Substitutions in a nanobody designed against a Raineya orbicola Por secretion system C-terminal sorting domain

Target sequence: MYNPVLENWAVERVYPNPAQNKANIDLVALFDENYTIKLFNLQGIEMYEQKGSINKGFNQIEVQFGNNLPKGTYLLLLTTPSQMYQHKLIVQ

Starting nanobody: EVQLVESGGGLVQAGGSLRLFCAASGFTVSDYNFAWLRQAPGKRREWVALIILGYIPEYADSVKDRFTISRDNAKNTVSLQMNSLKPEDTAIYFCARIEDDRISLWGQGTQVTVSS

Here is the predicted structure of the unmutated complex.
């Protein structure tokens, strides 16, 4: 019932939530990968995209989606080639 | 018994197409998100296609515009259409059910081999 495959990284927290113009993702990784972050509204429209690098060890990724995002609930999708992570983010 | 069973793998020449199927038993596919992942010998597992919010497809950059994930609620299956196949697409392909932010069920996989 759970993923038995060894993962590279694990998200520790996403904050603040609710957020205004940015949010942070704290994660720890076993090896380097390049990430993509997308925010989707609940209608499934991609409203924001950010790419960057995850380094071995502790990472704090600042998701700078800015002031143009309408208030509401979003799905935050963090991916690298090896794995994916989803989080509900409230923008106020 | 709750399970996923993949089928449709095989040998195909580069440039060809193949359609994979994932049959669900013991639960309704419309209630969940899904992913297709693949693993080539000696390489790390990678995701290739994802259904999010129950209906929205997402793709890894390496397969974007060549692969299409879809769901057939009447047949209780998830499928992966793979076009313009390349030798680097050679792998065991796995279907996976997603609950919240994690995979909750894996299929056994189906081999896809793309020859040049």
């Amino acid at each position: 019932m759970y993923n038995p495959v060894l993962e590279n990284w694990a998200v520790e927290r996403v904050y603040p939530n609710p957020a205004q113009n940015k949010a942070n993702i704290d994660l720890v990784a076993l090896f380097d990968e390049n990430y993509t972050i997308k925010l989707f509204n609940l209608q499934g429209i991609e409203m924001y995209e950010q790419k960057g690098s995850i380094n071995k060890g502790f990472n704090q990724i600042e998701v700078q989606f800015g002031n143009n995002l309408p208030k509401g609930t979003y799905l935050l999708l963090l991916t690298t080639p090896s794995q994916m992570y989803q989080h509900k983010l409230i923008v106020q | 018994e709750v399970q996923l069973v993949e089928s449709g793998g095989g040998l195909v020449q580069a440039g060809g197409s193949l359609r994979l199927f994932c049959a669900a038993s013991g639960f309704t596919v419309s209630d969940y998100n899904f992913a297709w992942l693949r693993q080539a010998p000696g390489k790390r597992r990678e995701w290739v296609a994802l259904i999010i919010l129950g209906y929205i497809p997402e793709y890894a950059d390496s397969v974007k515009d060549r692969f299409t994930i879809s769901r057939d609620n009447a047949k209780n299956t998830v499928s992966l259409q793979m076009n313009s196949l390349k030798p680097e697409d050679t792998a065991i392909y796995f279907c996976a059910r997603i609950e919240d932010d994690r995979i909750s069920l894996w299929g056994q996989g189906t081999q896809v081999t793309v020859s040049s």

The site combines hydrophobic strand residues of the target (Phe40, Leu75, Leu77, Met84, Tyr85) with polar Lys38 and Gln86 and the loop around Pro81. The nanobody meets it with CDR2, CDR3 and framework residues, notably Trp47. All structures and binding effects here are model predictions, and experiments might show otherwise.

Numbering is sequential along each chain, not by an antibody scheme. Substituted residues belong to the binder, and the residues they contact belong to the target. Each variant is made from, and compared with, the parent sequence, meaning the best design up to that point.

1. I52L/I103Y. Ile52 in CDR2 rests against Phe40 and Leu75, while Ile103 in CDR3 has no stable contact. The variant comes out ahead in the prediction and becomes the parent sequence. In a shifted pose, Leu52 lies on Leu77 and Gln86, and binder Tyr55 takes over Phe40 and Leu75. Tyr103 reaches Val5 and Met84 and hydrogen-bonds to the Ser82 backbone. Engaging this idle position plausibly helps, although the two substitutions are not separated.

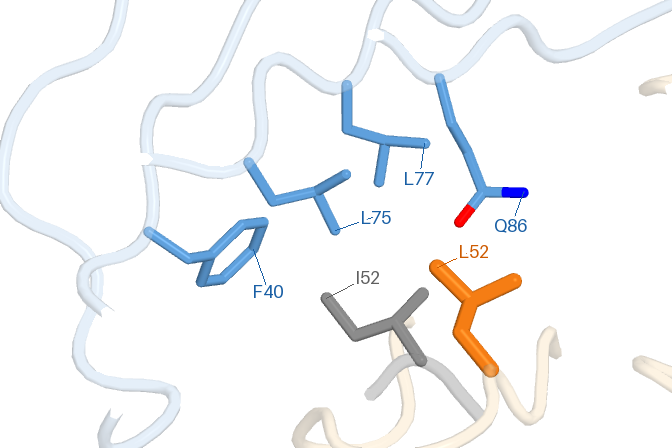
I52L near target Phe40, Leu75, Leu77 and Gln86, with the old side chain gray, the new one orange and target residues blue. The close-ups each come from a single predicted structure, whose polar contacts are dashed; the text counts only contacts that most of the models share.

2. L52N/Y103I. Leu52 contacts Leu77 and Gln86, and Tyr103 contacts Val5, Met84 and the Ser82 backbone. Predicted affinity decreases sharply, and the parent sequence is kept. No reliable pose emerges. Since the starting design docks with Ile103, suspicion falls on the polar Asn52 beside a hydrophobic patch.

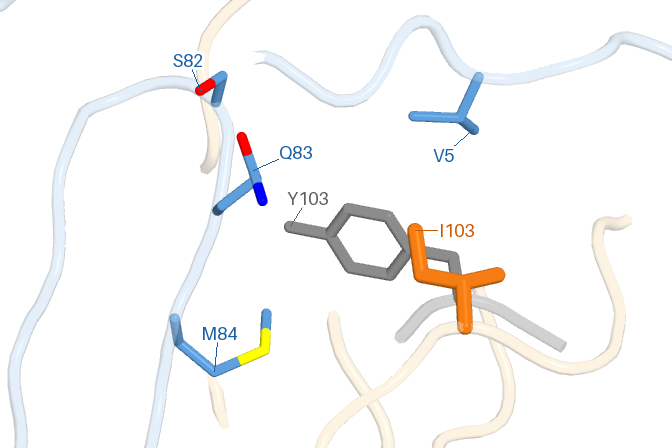
Y103I laid onto the earlier pose, with target Val5, Ser82, Gln83 and Met84.

3. L50I/Y55L. In CDR2, Leu50 sits against Met84, and Tyr55 covers Phe40 and Leu75. This variant is predicted to bind worse and is set aside. Ile50 still meets Met84, and Leu55 keeps both partners while adding Gly44, so the contacts offer no clear explanation.

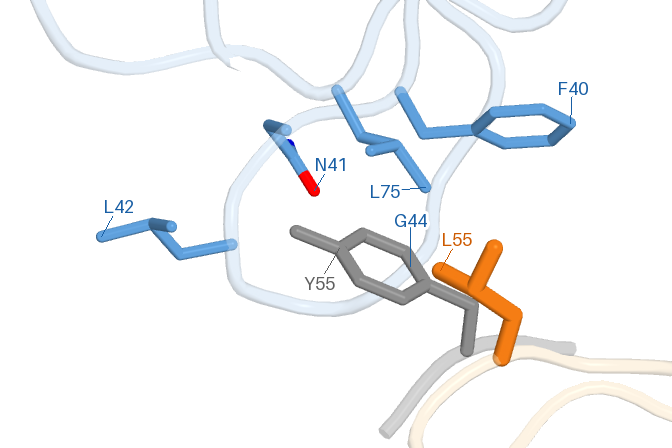
Y55L with target Phe40, Leu42, Gly44 and Leu75.

4. L52Q/D101F. Leu52 lies on Leu77 and Gln86. Asp101 in CDR3 lies along Tyr85 and Gln86, hydrogen-bonding to both the backbone and side chain of the latter. The pair is predicted to be very damaging and is dropped. The binder cannot be placed with confidence. Gln52 brings an amide to a leucine surface, and a phenyl ring cannot replace the hydrogen bonds of Asp101; either could be responsible.

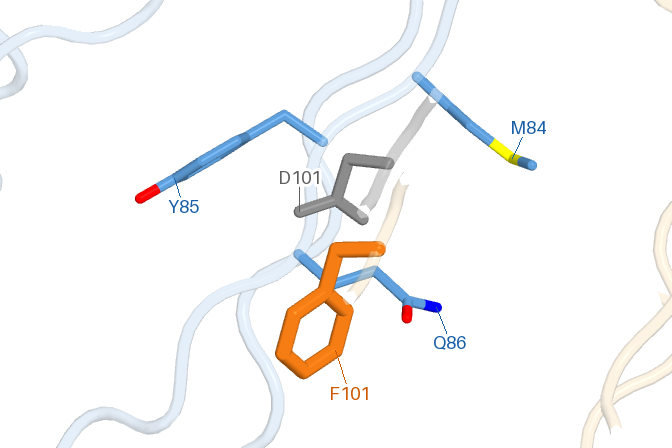
D101F with target Met84, Tyr85 and Gln86.

5. N33T/Y103F. Asn33 in CDR1 only grazes Gln86, whereas Tyr103 touches Val5 and Met84 and bonds to the Ser82 backbone. The variant falls far behind in the prediction and is discarded. Thr33 remains marginal, and Phe103 keeps only Met84. The pose moves, taking binder Tyr55 off Phe40 and Leu75. Loss of the tyrosine hydroxyl, and with it the Ser82 bond, is the likelier cause.

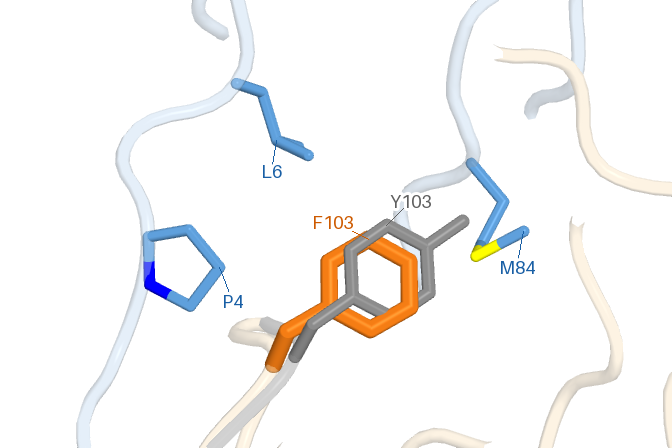
Y103F near target Pro4, Leu6 and Met84, with the old binder laid onto the new pose.

6. D101M/R102D. Asp101 contacts Tyr85 and hydrogen-bonds to Gln86, while Arg102 lies at the edge of contact with Glu7. Predicted binding is much weaker, so the parent sequence stands. Met101 keeps Tyr85 but forms no bond to Gln86, and Asp102 puts a negative charge near Glu7. Lost hydrogen bonds and charge repulsion probably both contribute, and binder Tyr55 also leaves its hydrophobic partners.

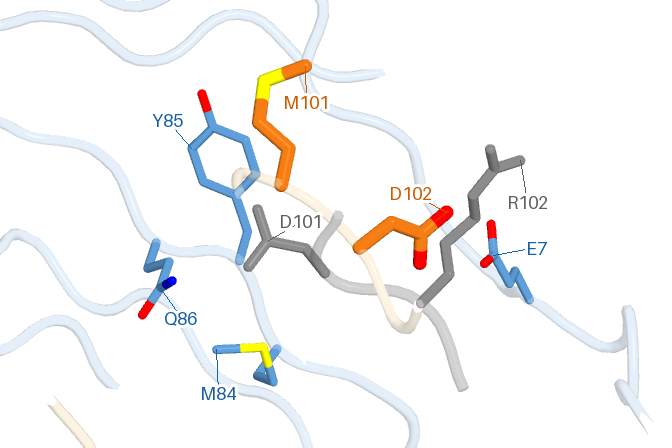
D101M/R102D with target Glu7, Met84, Tyr85 and Gln86.

7. Y55W/Y103H. Tyr55 covers Phe40 and Leu75, and Tyr103 engages Val5, Ser82 and Met84. The combination is predicted to be strongly harmful and is not retained. In an altered pose, Trp55 touches only Gly44, His103 merely brushes Val5, and binder Asp101 loses its bonds to Gln86. Tryptophan may be too bulky for its patch, and histidine too short to reach Ser82.

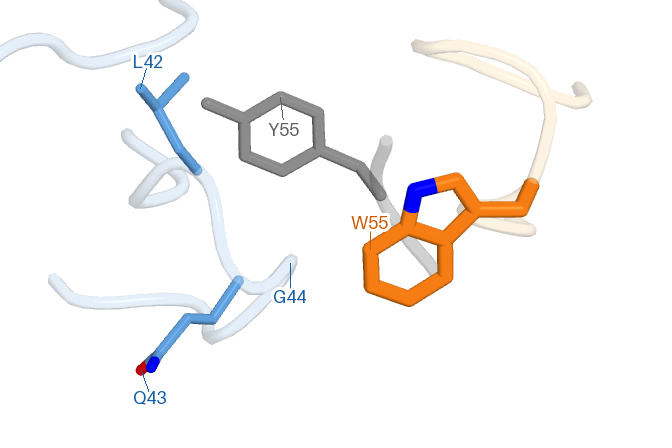
Y55W near target Leu42, Gln43 and Gly44, with the old binder laid onto the new pose.

8. Y55T/I98M. Tyr55 rests on Phe40 and Leu75, and Ile98 in CDR3 on Met84. The variant is predicted to bind far worse and goes no further. Met98 preserves the Met84 contact, but Thr55 finds no lasting partner. A hydrogen bond to Gln86 passes from binder Asp101 to binder Asn33. A small, partly polar residue at 55 probably covers the hydrophobic patch poorly.

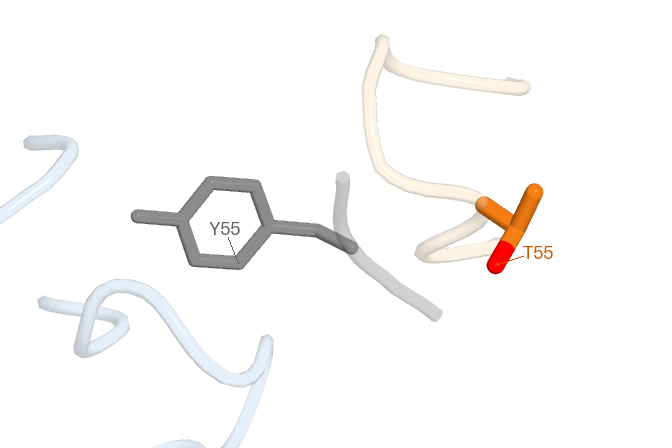
Y55T, with the old binder laid onto the new pose and no target residue close enough to draw.

9. I56T/E58F. In CDR2, Ile56 touches Gly44. Glu58 lies against Phe40 and forms a salt bridge with Lys38, although it is also near the like-charged target Glu46. The prediction puts this variant far behind, leaving the parent sequence in place. It yields no dependable pose. Phe58 would deprive Lys38 of a polar partner, but Thr56 may share the blame.

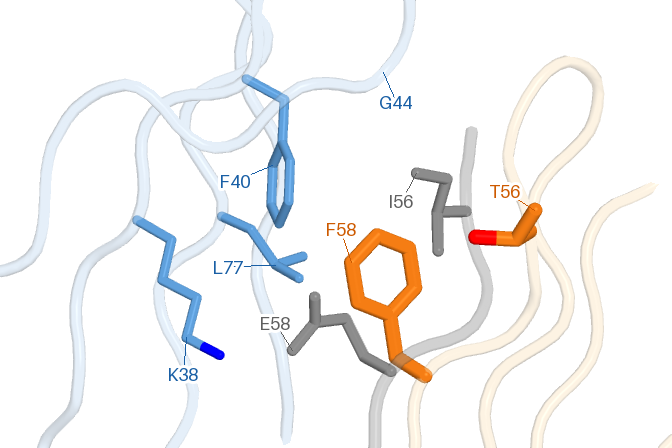
I56T/E58F with target Lys38, Phe40, Gly44 and Leu77.

10. L50R/R102N. Leu50 contacts Met84, and Arg102 has only a marginal contact with Glu7. Predicted affinity decreases steeply, and neither substitution is kept. The pose is unresolved. Arg50 would push a long, charged side chain into a hydrophobic contact, which seems more disruptive than the loss of a positive charge near Glu7.

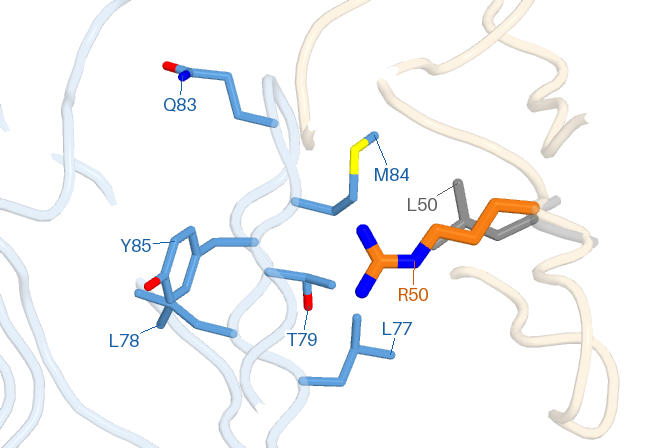
L50R laid onto the earlier pose, with target Leu77, Thr79, Met84 and Tyr85.

11. E58F/I98W. Glu58 pairs with Lys38 and touches Phe40, while Ile98 lies against Met84. Together the substitutions are predicted to be highly damaging, and they are dropped. Again no trustworthy pose is found. Sharing this result with variant 9 casts further suspicion on Phe58, though the large Trp98 could also crowd Met84.

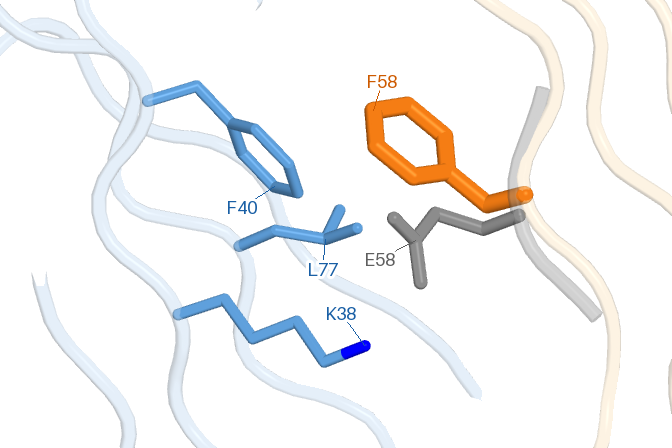
E58F with target Lys38, Phe40 and Leu77.

12. L52F/I98V. Leu52 touches Leu77 and Gln86, and Ile98 touches Met84. The variant is predicted to bind much worse than the parent sequence, which is retained. Val98 stays on Met84, and Phe52 spreads over Phe40, Leu75 and Leu77. However, binder Tyr55 loses Phe40 and Leu75, and binder Asp101 loses its bond to the Gln86 backbone. The ring appears to gain contacts at the expense of other binder residues.

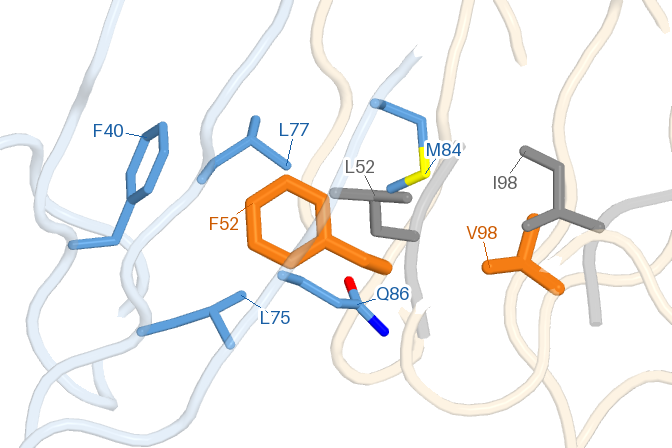
L52F/I98V with target Phe40, Leu75, Leu77, Met84 and Gln86.

13. Y55V/E58Q. Tyr55 covers Phe40 and Leu75, and Glu58 contacts Phe40 and bridges to Lys38 close to target Glu46. Predicted affinity increases, and this variant becomes the parent sequence. Val55 holds both hydrophobic contacts. Gln58 hydrogen-bonds to Lys38 and lies against Phe40 and Leu77. The neutral amide may help by satisfying the lysine without repelling Glu46, but its effect cannot be separated from that of Val55.

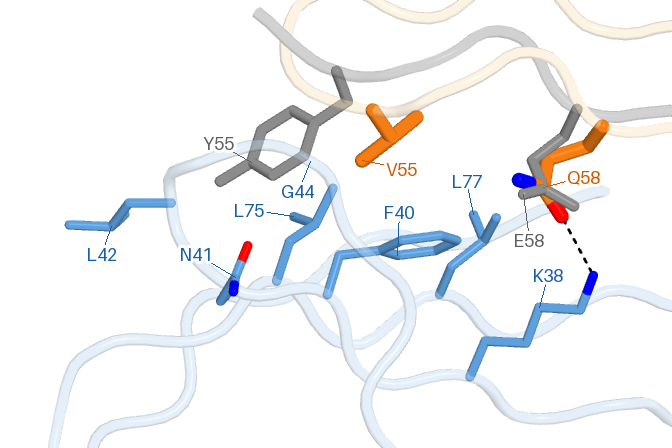
Y55V/E58Q with target Lys38, Phe40, Leu75 and Leu77.

14. L52Q/R102Y. In the current parent sequence, Leu52 rests on Leu77 and Arg102 forms a salt bridge with Glu7. The pair is predicted to be severely harmful and is discarded. No credible pose results, as in both earlier variants with an amide at 52. This suggests that the position needs a hydrophobic residue, although Tyr102 also gives up the charge pairing.

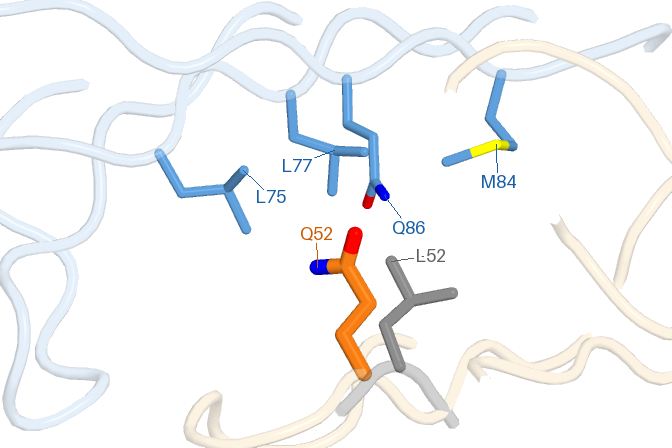
L52Q with target Leu75, Leu77, Met84 and Gln86.

15. L53F/D101N. Leu53 in CDR2 makes no consistent contact, while Asp101 lies along Tyr85 and hydrogen-bonds to the Gln86 backbone and side chain. The change is predicted to be advantageous, and both substitutions enter the parent sequence. Asn101 keeps Tyr85 and the bond to the Gln86 backbone. Phe53 bonds to Gln86 through its own backbone, and binder Leu52 regains Gln86, while binder Gln58 leaves Phe40. The Phe53 ring has no evident partner, so any benefit from it may come from repositioning the loop.

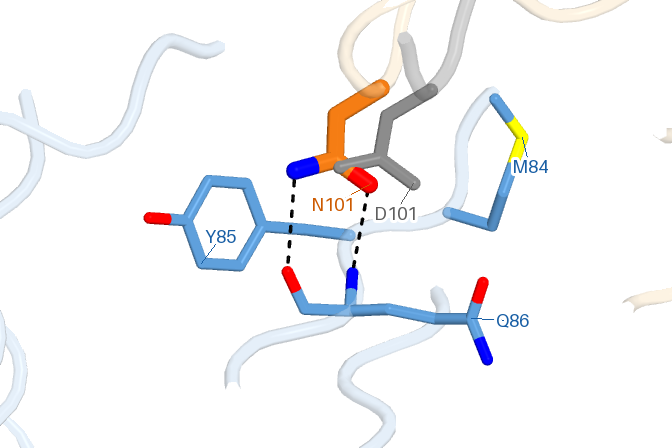
D101N with target Met84, Tyr85 and Gln86.

16. R102Q/Y103H. Arg102 lies against Glu7 in a salt bridge, and Tyr103 contacts Met84 and bonds to the Ser82 backbone. The variant comes out far behind in the prediction and is not carried forward. The pose changes: Gln102 moves to Ala10, His103 has no persistent contact, and binder Leu52 leaves Leu77 and Gln86. Removing two CDR3 anchors at once probably lets the binder slip.

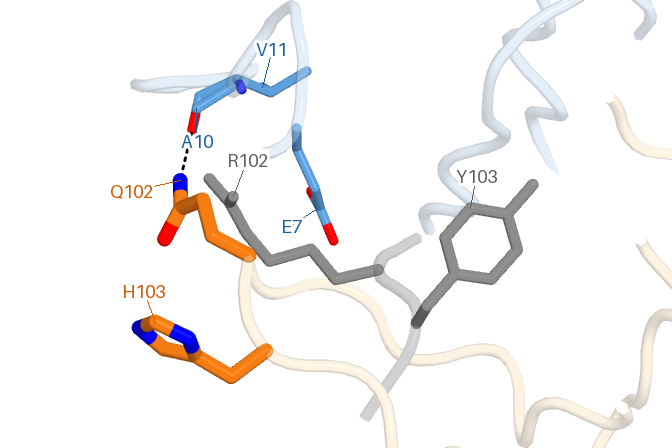
R102Q/Y103H near target Glu7, Ala10 and Val11, with the old binder laid onto the new pose.

17. Q58P/I98L. Gln58 hydrogen-bonds to Lys38 and touches Leu77, and Ile98 contacts Met84. Predicted affinity decreases substantially, and the parent sequence is unchanged. Leu98 retains Met84 and Pro58 retains Leu77, but the Lys38 bond disappears. Binder Ile56 gains contact with Gly44, while binder Phe53 loses Gln86 and binder Tyr103 loses Met84. Proline cannot partner the lysine and may also distort CDR2.

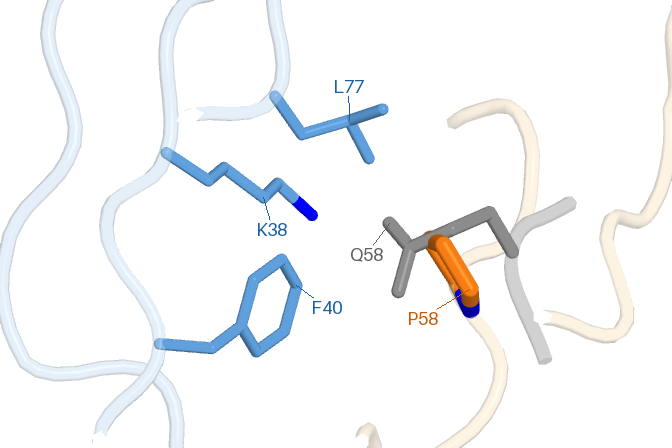
Q58P with target Lys38, Phe40 and Leu77.

The best design overall is variant 15, which carries I52L/L53F/Y55V/E58Q/D101N/I103Y. Its interface is modelled with confidence, and it is predicted to bind far better than the starting nanobody.

Final sequence: EVQLVESGGGLVQAGGSLRLFCAASGFTVSDYNFAWLRQAPGKRREWVALILFGVIPQYADSVKDRFTISRDNAKNTVSLQMNSLKPEDTAIYFCARIEDNRYSLWGQGTQVTVSS

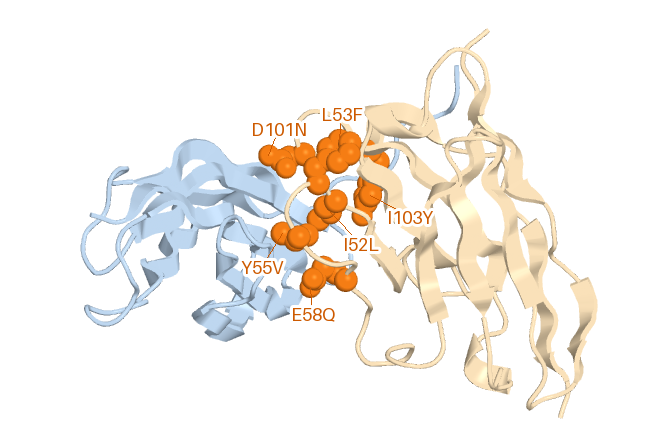
The final complex, with the target pale blue, the binder pale orange and side chains that differ from the start as orange spheres.

Because every variant changes two positions, the preferences at individual positions remain inferences. The predictions favor modestly sized aliphatic side chains over the target's hydrophobic strands: binder Leu52 on Leu77, Val55 on Phe40 and Leu75, and Leu50 and Ile98 on Met84. Binder Trp47, never varied, holds the target's Thr79 to Pro81 segment.

Around this core, the predictions favor matched polar partners: binder Gln58 for Lys38, Arg102 for Glu7, and Asn101, Asn33 and the Phe53 backbone for Gln86. Tyrosine suits binder position 103, where it combines packing against Met84 with a hydrogen bond to the Ser82 backbone. They disfavor designs with arginine at 50, an amide or a phenyl ring at 52, threonine or tryptophan at 55, side chains unable to hydrogen-bond at 58 or 101, a negative charge at 102, or a replacement for Tyr103.